Q: What is the target, and where does the binder sit?

A: It is a DUF305 domain-containing protein from Mesorhizobium. The site is a methionine-rich helical surface bordered by acidic residues. Every structure and binding outcome here is computed rather than measured.

Q: The target sequence is: MIAAALGLAMVLSAPTFAQTNTGAMDHGSMPMGEMTGASKAYMDAMQKMDDEMGAMKMTGKPGVDFAKMMIPHHQSAIDMAKAYLESDEKDPELVKLSNEIVAAQETEIAFLKAWLEKNDQ

The starting minibinder, 83 residues long, is: GREREIRKRFIEYFKRMLRRRPGGPYVDELAELLRELEQVEDPDEFAQLMLLFHLALAGPNLSDRRFRALVRIFRRIRRRGRQ

A model of the two together, with the target as the first chain:
Amino acid sequence: MIAAALGLAMVLSAPTFAQTNTGAMDHGSMPMGEMTGASKAYMDAMQKMDDEMGAMKMTGKPGVDFAKMMIPHHQSAIDMAKAYLESDEKDPELVKLSNEIVAAQETEIAFLKAWLEKNDQ
Amino acid sequence: GREREIRKRFIEYFKRMLRRRPGGPYVDELAELLRELEQVEDPDEFAQLMLLFHLALAGPNLSDRRFRALVRIFRRIRRRGRQ
């Protein structure tokens, strides 16, 4: 998403794009809204991350900009891991990874926010 | 369509994340898997494989056991999607 750096699609703030599609598009393609279940939750988490990254004001300072982007990245990983843990078919190792991600990521987000308080001038 | 555009944005995002990890564990292997993800046509398959990739990049420590599990699951999903 960075896609924010890449152009209009991220700015979609989704609602505008969805409104445009309601009247014009019918059936020659698969809109994202037709995906269901865990797969939809994974894509929604990525879209939310994409939206949040696109709304951020970048400073041009590489470390600060990296830290700002990593916060929504971590939140997206938490959201996807939780969706995976709620899904029907789970691999024991991926369950273990998902639980570890959820447990650790709030601490990592807190670190990034504190680092930003010191370094985002 | 639109889904392909969204997929391209996510692929570019992952490429950027990998470029910021030179010398990190499994960077070359993750790059190979990312090239496979680029080739996936089915949106449900893409979402499931994207989950694996995103989780692999979420933490600083990708142990050998965890990486092998991710690869195994990646291949299983790819085989299922090719049915």

Does the binder mutation pair L51M+A58S strengthen binding?

A: Yes, predicted binding strengthens, making this design the incumbent, the best so far. Like the leucine, binder Met51 rests against target Tyr42, Met80 and Tyr84, while Ser58 keeps a backbone hydrogen bond to target Gln105. The binder shifts, bringing its Met50 against target Met80. Flexible methionine may ease the fit, but neither mutation is tested alone.

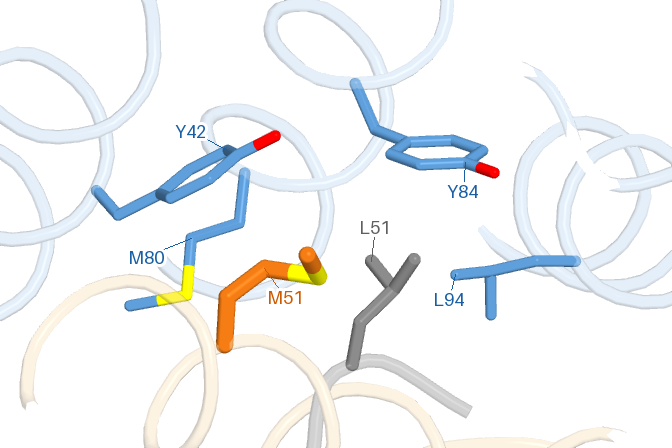
L51M near target Tyr42, Met80 and Tyr84, with the old side chain gray, the new one orange and target residues blue. Only one of the repeated predictions is pictured each time, with dashes for its possible hydrogen bonds; the text counts only contacts that most of the models share.

Q: What does R2E+R4A+M50F do to predicted binding?

A: Little, so the incumbent stays. Binder positions 2 and 4 hardly engage the target. Phenylalanine at 50 keeps target Met46 and Met80 and trades Tyr42 for Met49, apparently an even exchange.

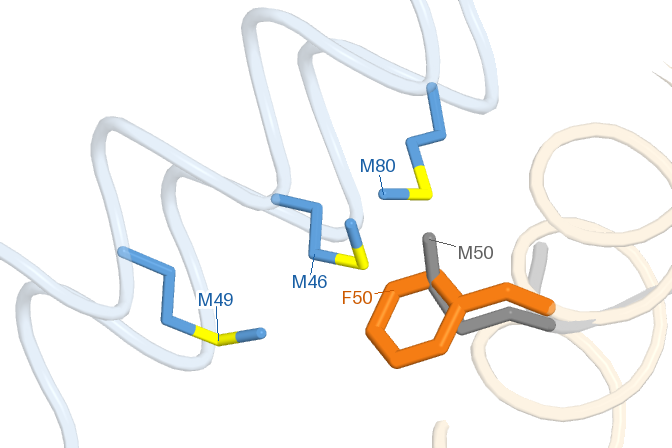
M50F beside target Met46, Met49 and Met80.

Q: Is E41L+L55S a favourable change?

A: No, it is predicted to be highly unfavourable, and no reliable binding arrangement emerges. Binder Glu41 is peripheral, but Leu55 nestles against target Ala77, Ala81 and Ile101. A small polar serine probably leaves that hydrophobic patch unfilled.

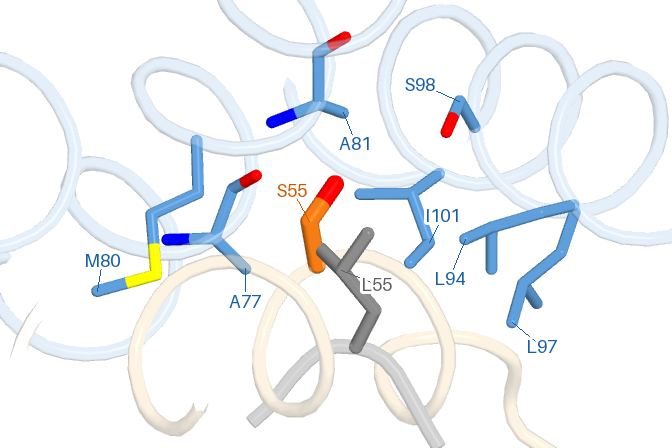
L55S overlaid on the incumbent's pose, near target Ala77, Ala81 and Ile101.

Q: Should R9H+F46G+M50L count as a downgrade?

A: Yes, a predicted downgrade. Binder Arg9's salt bridge to target Asp50 becomes a hydrogen bond, and Leu50 keeps target Met46 but loses Tyr42 and Met80. Glycine may also destabilize the binder's third helix.

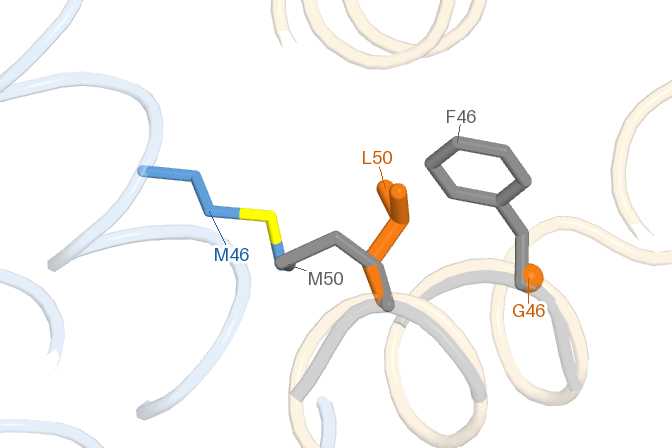
M50L and F46G with target Met46.

Q: True or false: M51K+L55W binds less tightly than the incumbent.

A: True, far less tightly by prediction, with no dependable placement. Lysine brings charge to target Tyr42, Met80 and Tyr84, while tryptophan may overfill the space binder Leu55 occupies. Either could be responsible.

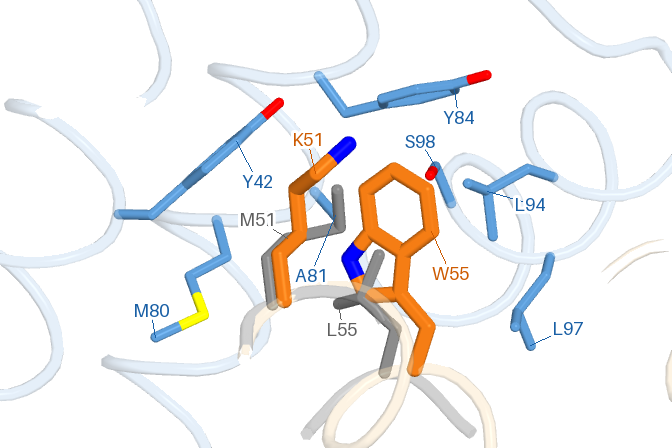
M51K and L55W overlaid on the incumbent's pose, near target Tyr42, Met80, Ala81 and Tyr84.

Q: Would L52S+R80F make a stronger or weaker binder?

A: Much weaker, as modelled. Binder position 52 loses its packing with target Leu94, and position 80 its salt bridge to target Glu89. The pose moves, also separating binder Arg66 from target Glu100. Both hydrophobic cover and charge pairing seem to suffer.

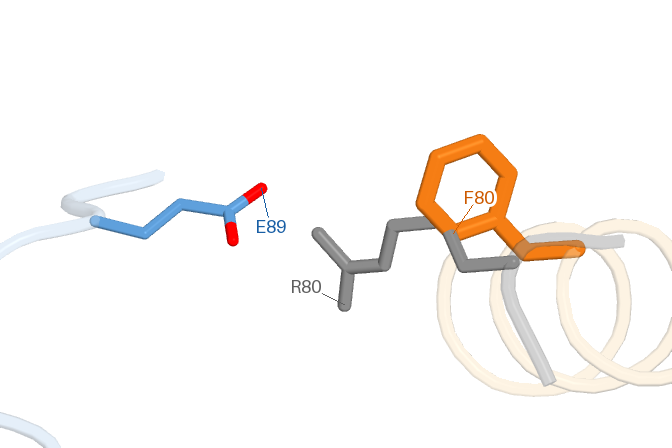
R80F with target Glu89.

Q: Does I6K+D44E strengthen binding?

A: Yes, it is predicted to, and this becomes the incumbent. Binder position 6 still grazes target Gln47, and Glu44 hydrogen-bonds to target Ser39 as aspartate does. The binder resettles with its Tyr13 against target Met46, but the contacts offer no clear explanation.

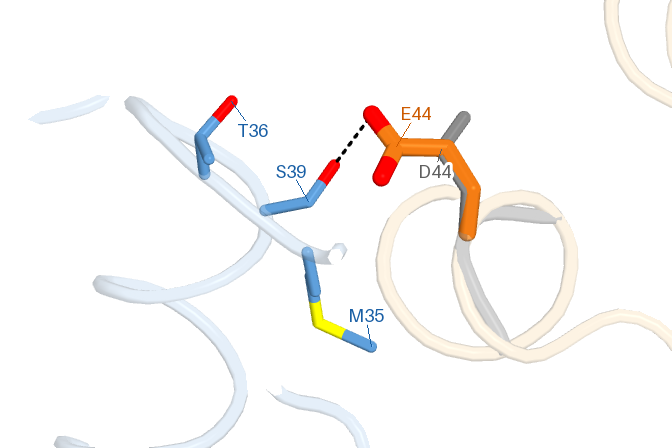
D44E near target Met35, Thr36 and Ser39.

Q: What verdict describes the effect of E44R+A47L+R66N?

A: Decline, predicted to be steep. Binder position 44 gives up its hydrogen bond to target Ser39, and position 66 exchanges a salt bridge with target Glu100 for a hydrogen bond. The bulkier Leu47 reaches target Met32, apparently without making up for those losses.

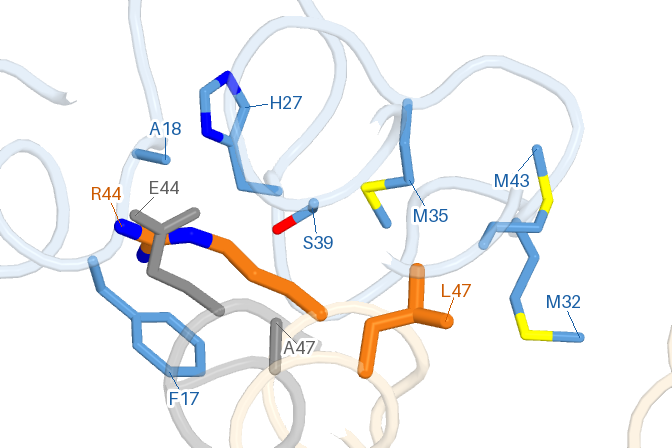
A47L and E44R near target Met32, Met35, Ser39 and Met43.

Q: Is Y13R+F46Q favourable for binding?

A: No, the prediction is unfavourable. Binder Tyr13 lies across target Met46, Met49 and Met53 and hydrogen-bonds to His73. Arginine swaps all that for a salt bridge to target Asp50, while binder position 46 loses target Met43. The charge pair seems a poor substitute for packing.

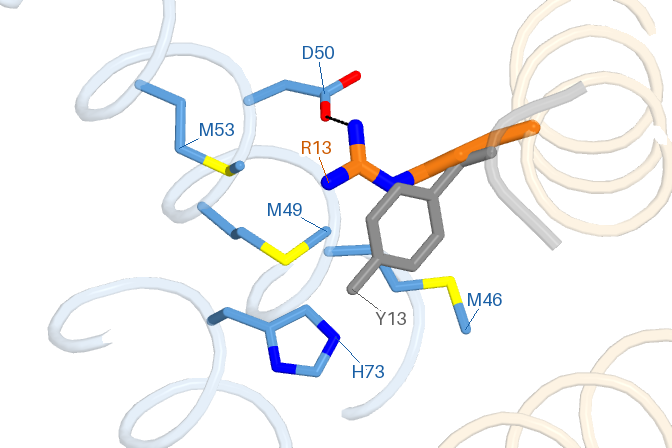
Y13R among target Met46, Met49, Asp50, Met53 and His73.

Q: Is R9Y+Y13L a downgrade from the incumbent?

A: No, essentially a lateral move in the predictions, and it is not kept. Binder Tyr9 replaces the salt bridge to target Asp50 with hydrogen bonding and packing. Binder Leu13 loses target Met49, Met53 and His73 but touches Met46 and Asp50. Retaining a hydrophobic side chain may help, or Tyr9 may compensate.

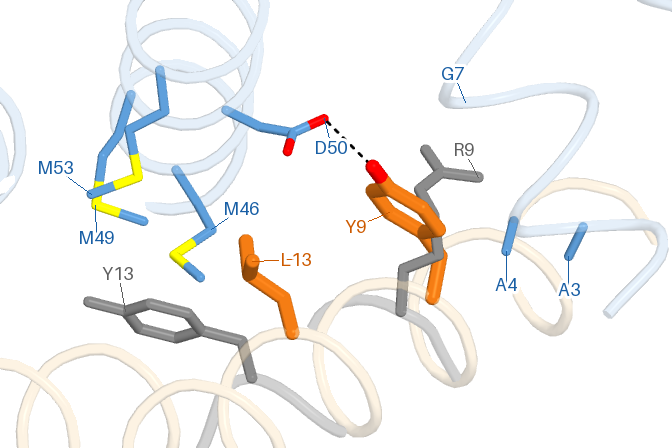
Y13L and R9Y near target Met46, Met49, Asp50 and Met53.

Q: True or false: F46L+H54N loosens binding.

A: True, computed binding is far weaker. Binder Asn54 preserves histidine's hydrogen bond to target Ser76 but loses packing against Ser76 and Ala77, and binder Leu46 lets go of target Met43. That hydrogen bond alone appears insufficient.

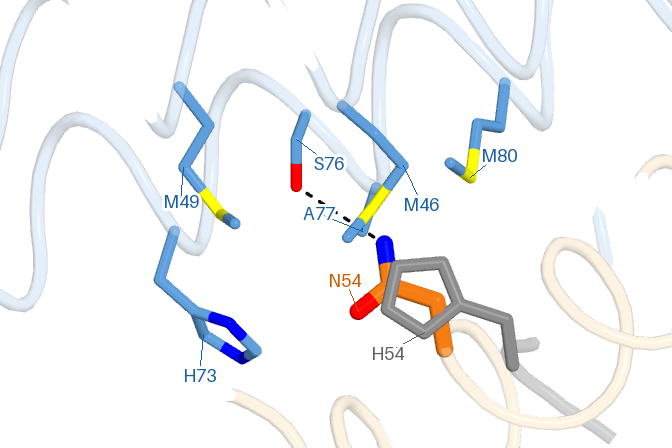
H54N near target Ser76, Ala77 and Met80.

Q: With E3M+H54F+G59A, is the binder stronger or weaker?

A: Stronger by prediction, and it becomes the incumbent. Binder Phe54 forgoes the hydrogen bond but keeps target Ser76, Ala77 and Met80 and adds Met46, Met49 and His73. A nonpolar ring plausibly suits this methionine-lined pocket. Binder Ala59 also settles against target Leu97, while position 3 stays peripheral, so the credit cannot go to one mutation.

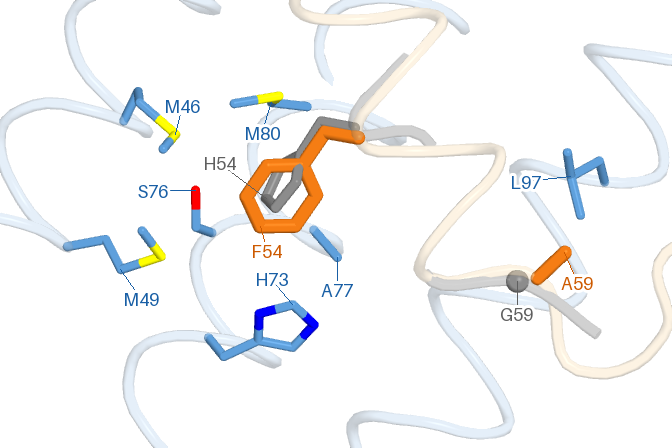
H54F and G59A with target Met46, Met49, His73, Ser76, Met80 and Leu97.

Q: Does R2E+R20M+M50F strengthen binding?

A: No, modelled binding gets much weaker. Binder positions 2 and 20 have little contact to lose, but Phe50 drops target Tyr42 and Met43, and binder Phe54 loses target Met46. Since M50F is tolerated alongside binder His54, phenylalanines a helical turn apart may compete for space.

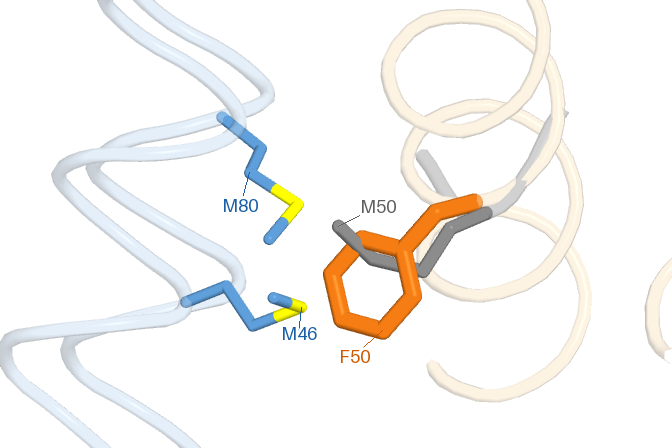
M50F beside target Met46 and Met80.

Q: What follows from F10Y+E12G+M50F?

A: Decline, and the predicted drop is large. Binder Phe50 again misses target Tyr42 and Met43, while Tyr10 keeps target Met46 but loses Met43 and Gln47. Binder position 12 makes no lasting contact, though glycine could weaken the first helix.

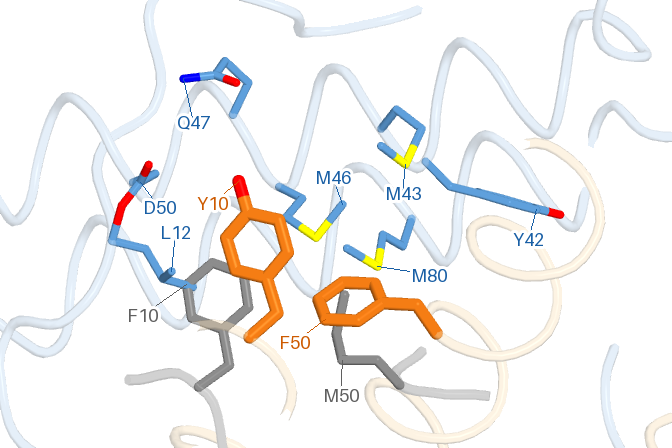
F10Y and M50F near target Tyr42, Met43, Met46, Gln47 and Met80.

Q: Would R16A+Q48N+M50F be favourable?

A: No, it is expected to be strongly unfavourable. Binder position 16 is off the interface, and Asn48 gains a hydrogen bond to target Ser39 and packing with Tyr42. But binder Phe50 loses the same contacts again, making it the common suspect, although never tested alone.

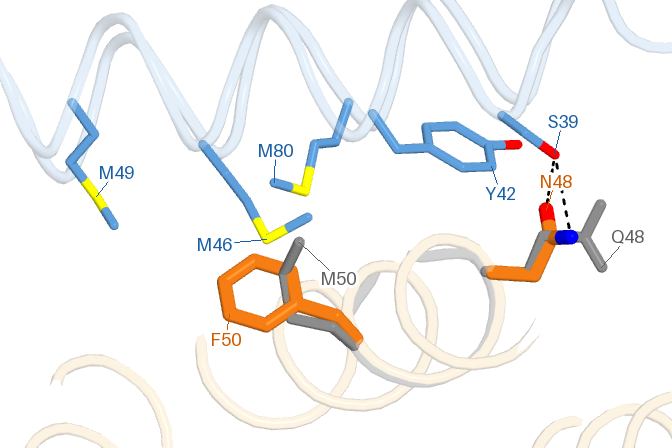
M50F and Q48N near target Ser39, Tyr42, Met46 and Met80.

Q: Should M51W+F54I be considered a downgrade?

A: Yes, a severe one in the predictions. Binder Trp51 keeps methionine's partners, but Ile54 holds only target Ala77 and Met80. Isoleucine probably underfills the pocket, and tryptophan's bulk may contribute to the shifted pose.

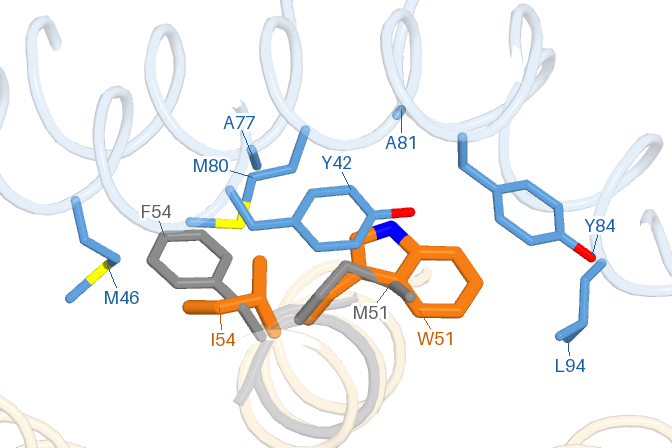
M51W and F54I near target Tyr42, Ala77, Met80 and Tyr84.

Q: True or false: F10Y+Q48N binds less tightly than the incumbent.

A: False; predicted binding is roughly equal, and the incumbent stays. Binder Tyr10 keeps target Met46, trades Met43 for Asp50 and hydrogen-bonds to Gln47. Binder position 48 still only brushes the target. This tolerance adds to the suspicion that M50F harms the earlier designs containing these mutations.

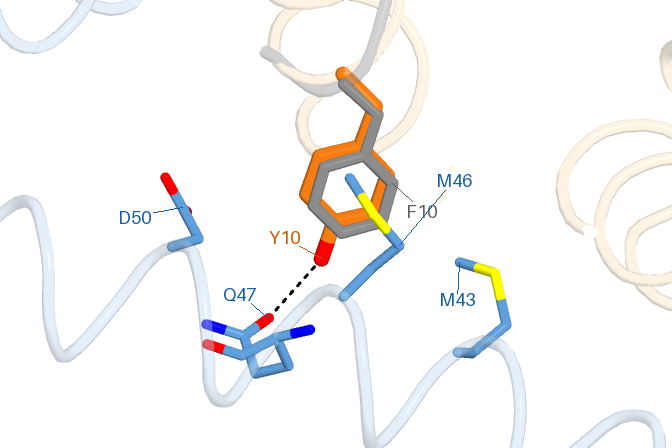
F10Y with target Met43, Met46, Gln47 and Asp50.

Q: Which design is best overall?

A: The one combining L51M+A58S, I6K+D44E and E3M+H54F+G59A. It is predicted to bind far better than the start, with a confidently modelled interface.

Its sequence is: GRMREKRKRFIEYFKRMLRRRPGGPYVDELAELLRELEQVEDPEEFAQLMMLFFLALSAPNLSDRRFRALVRIFRRIRRRGRQ

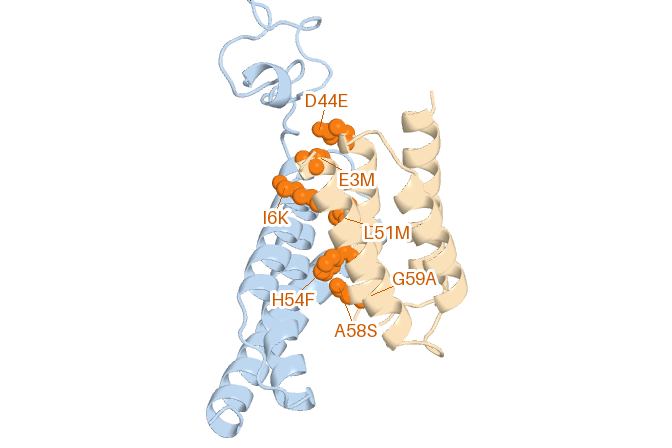
The final complex, with the target pale blue, the binder pale orange and side chains that differ from the start as orange spheres.

Q: What does this target want from a binder?

A: The predictions favour a closely fitted hydrophobic face on the binder's third helix: flexible methionines at 50 and 51 against target Tyr42 and Met80, phenylalanine at 54 in the methionine-lined pocket, and leucine at 55 against target Ala81 and Ile101. On the binder's first helix, aromatic or hydrophobic residues at 10 and 13 cover target Met46 and its neighbours.

Around the edge, they favour polar partners: binder Glu44 for target Ser39, a salt bridge or hydrogen bond from position 9 to target Asp50, and binder arginines at 65, 66, 72 and 80 for target Glu93, Glu100, Asp91 and Glu89.

Because the mutations come in groups, the warnings are inferences. The predictions disfavour charge at binder positions 13 and 51, serine or tryptophan at 55, smaller side chains at 46 and 54, Phe50 beside Phe54, and removing the arginines that face the acidic rim.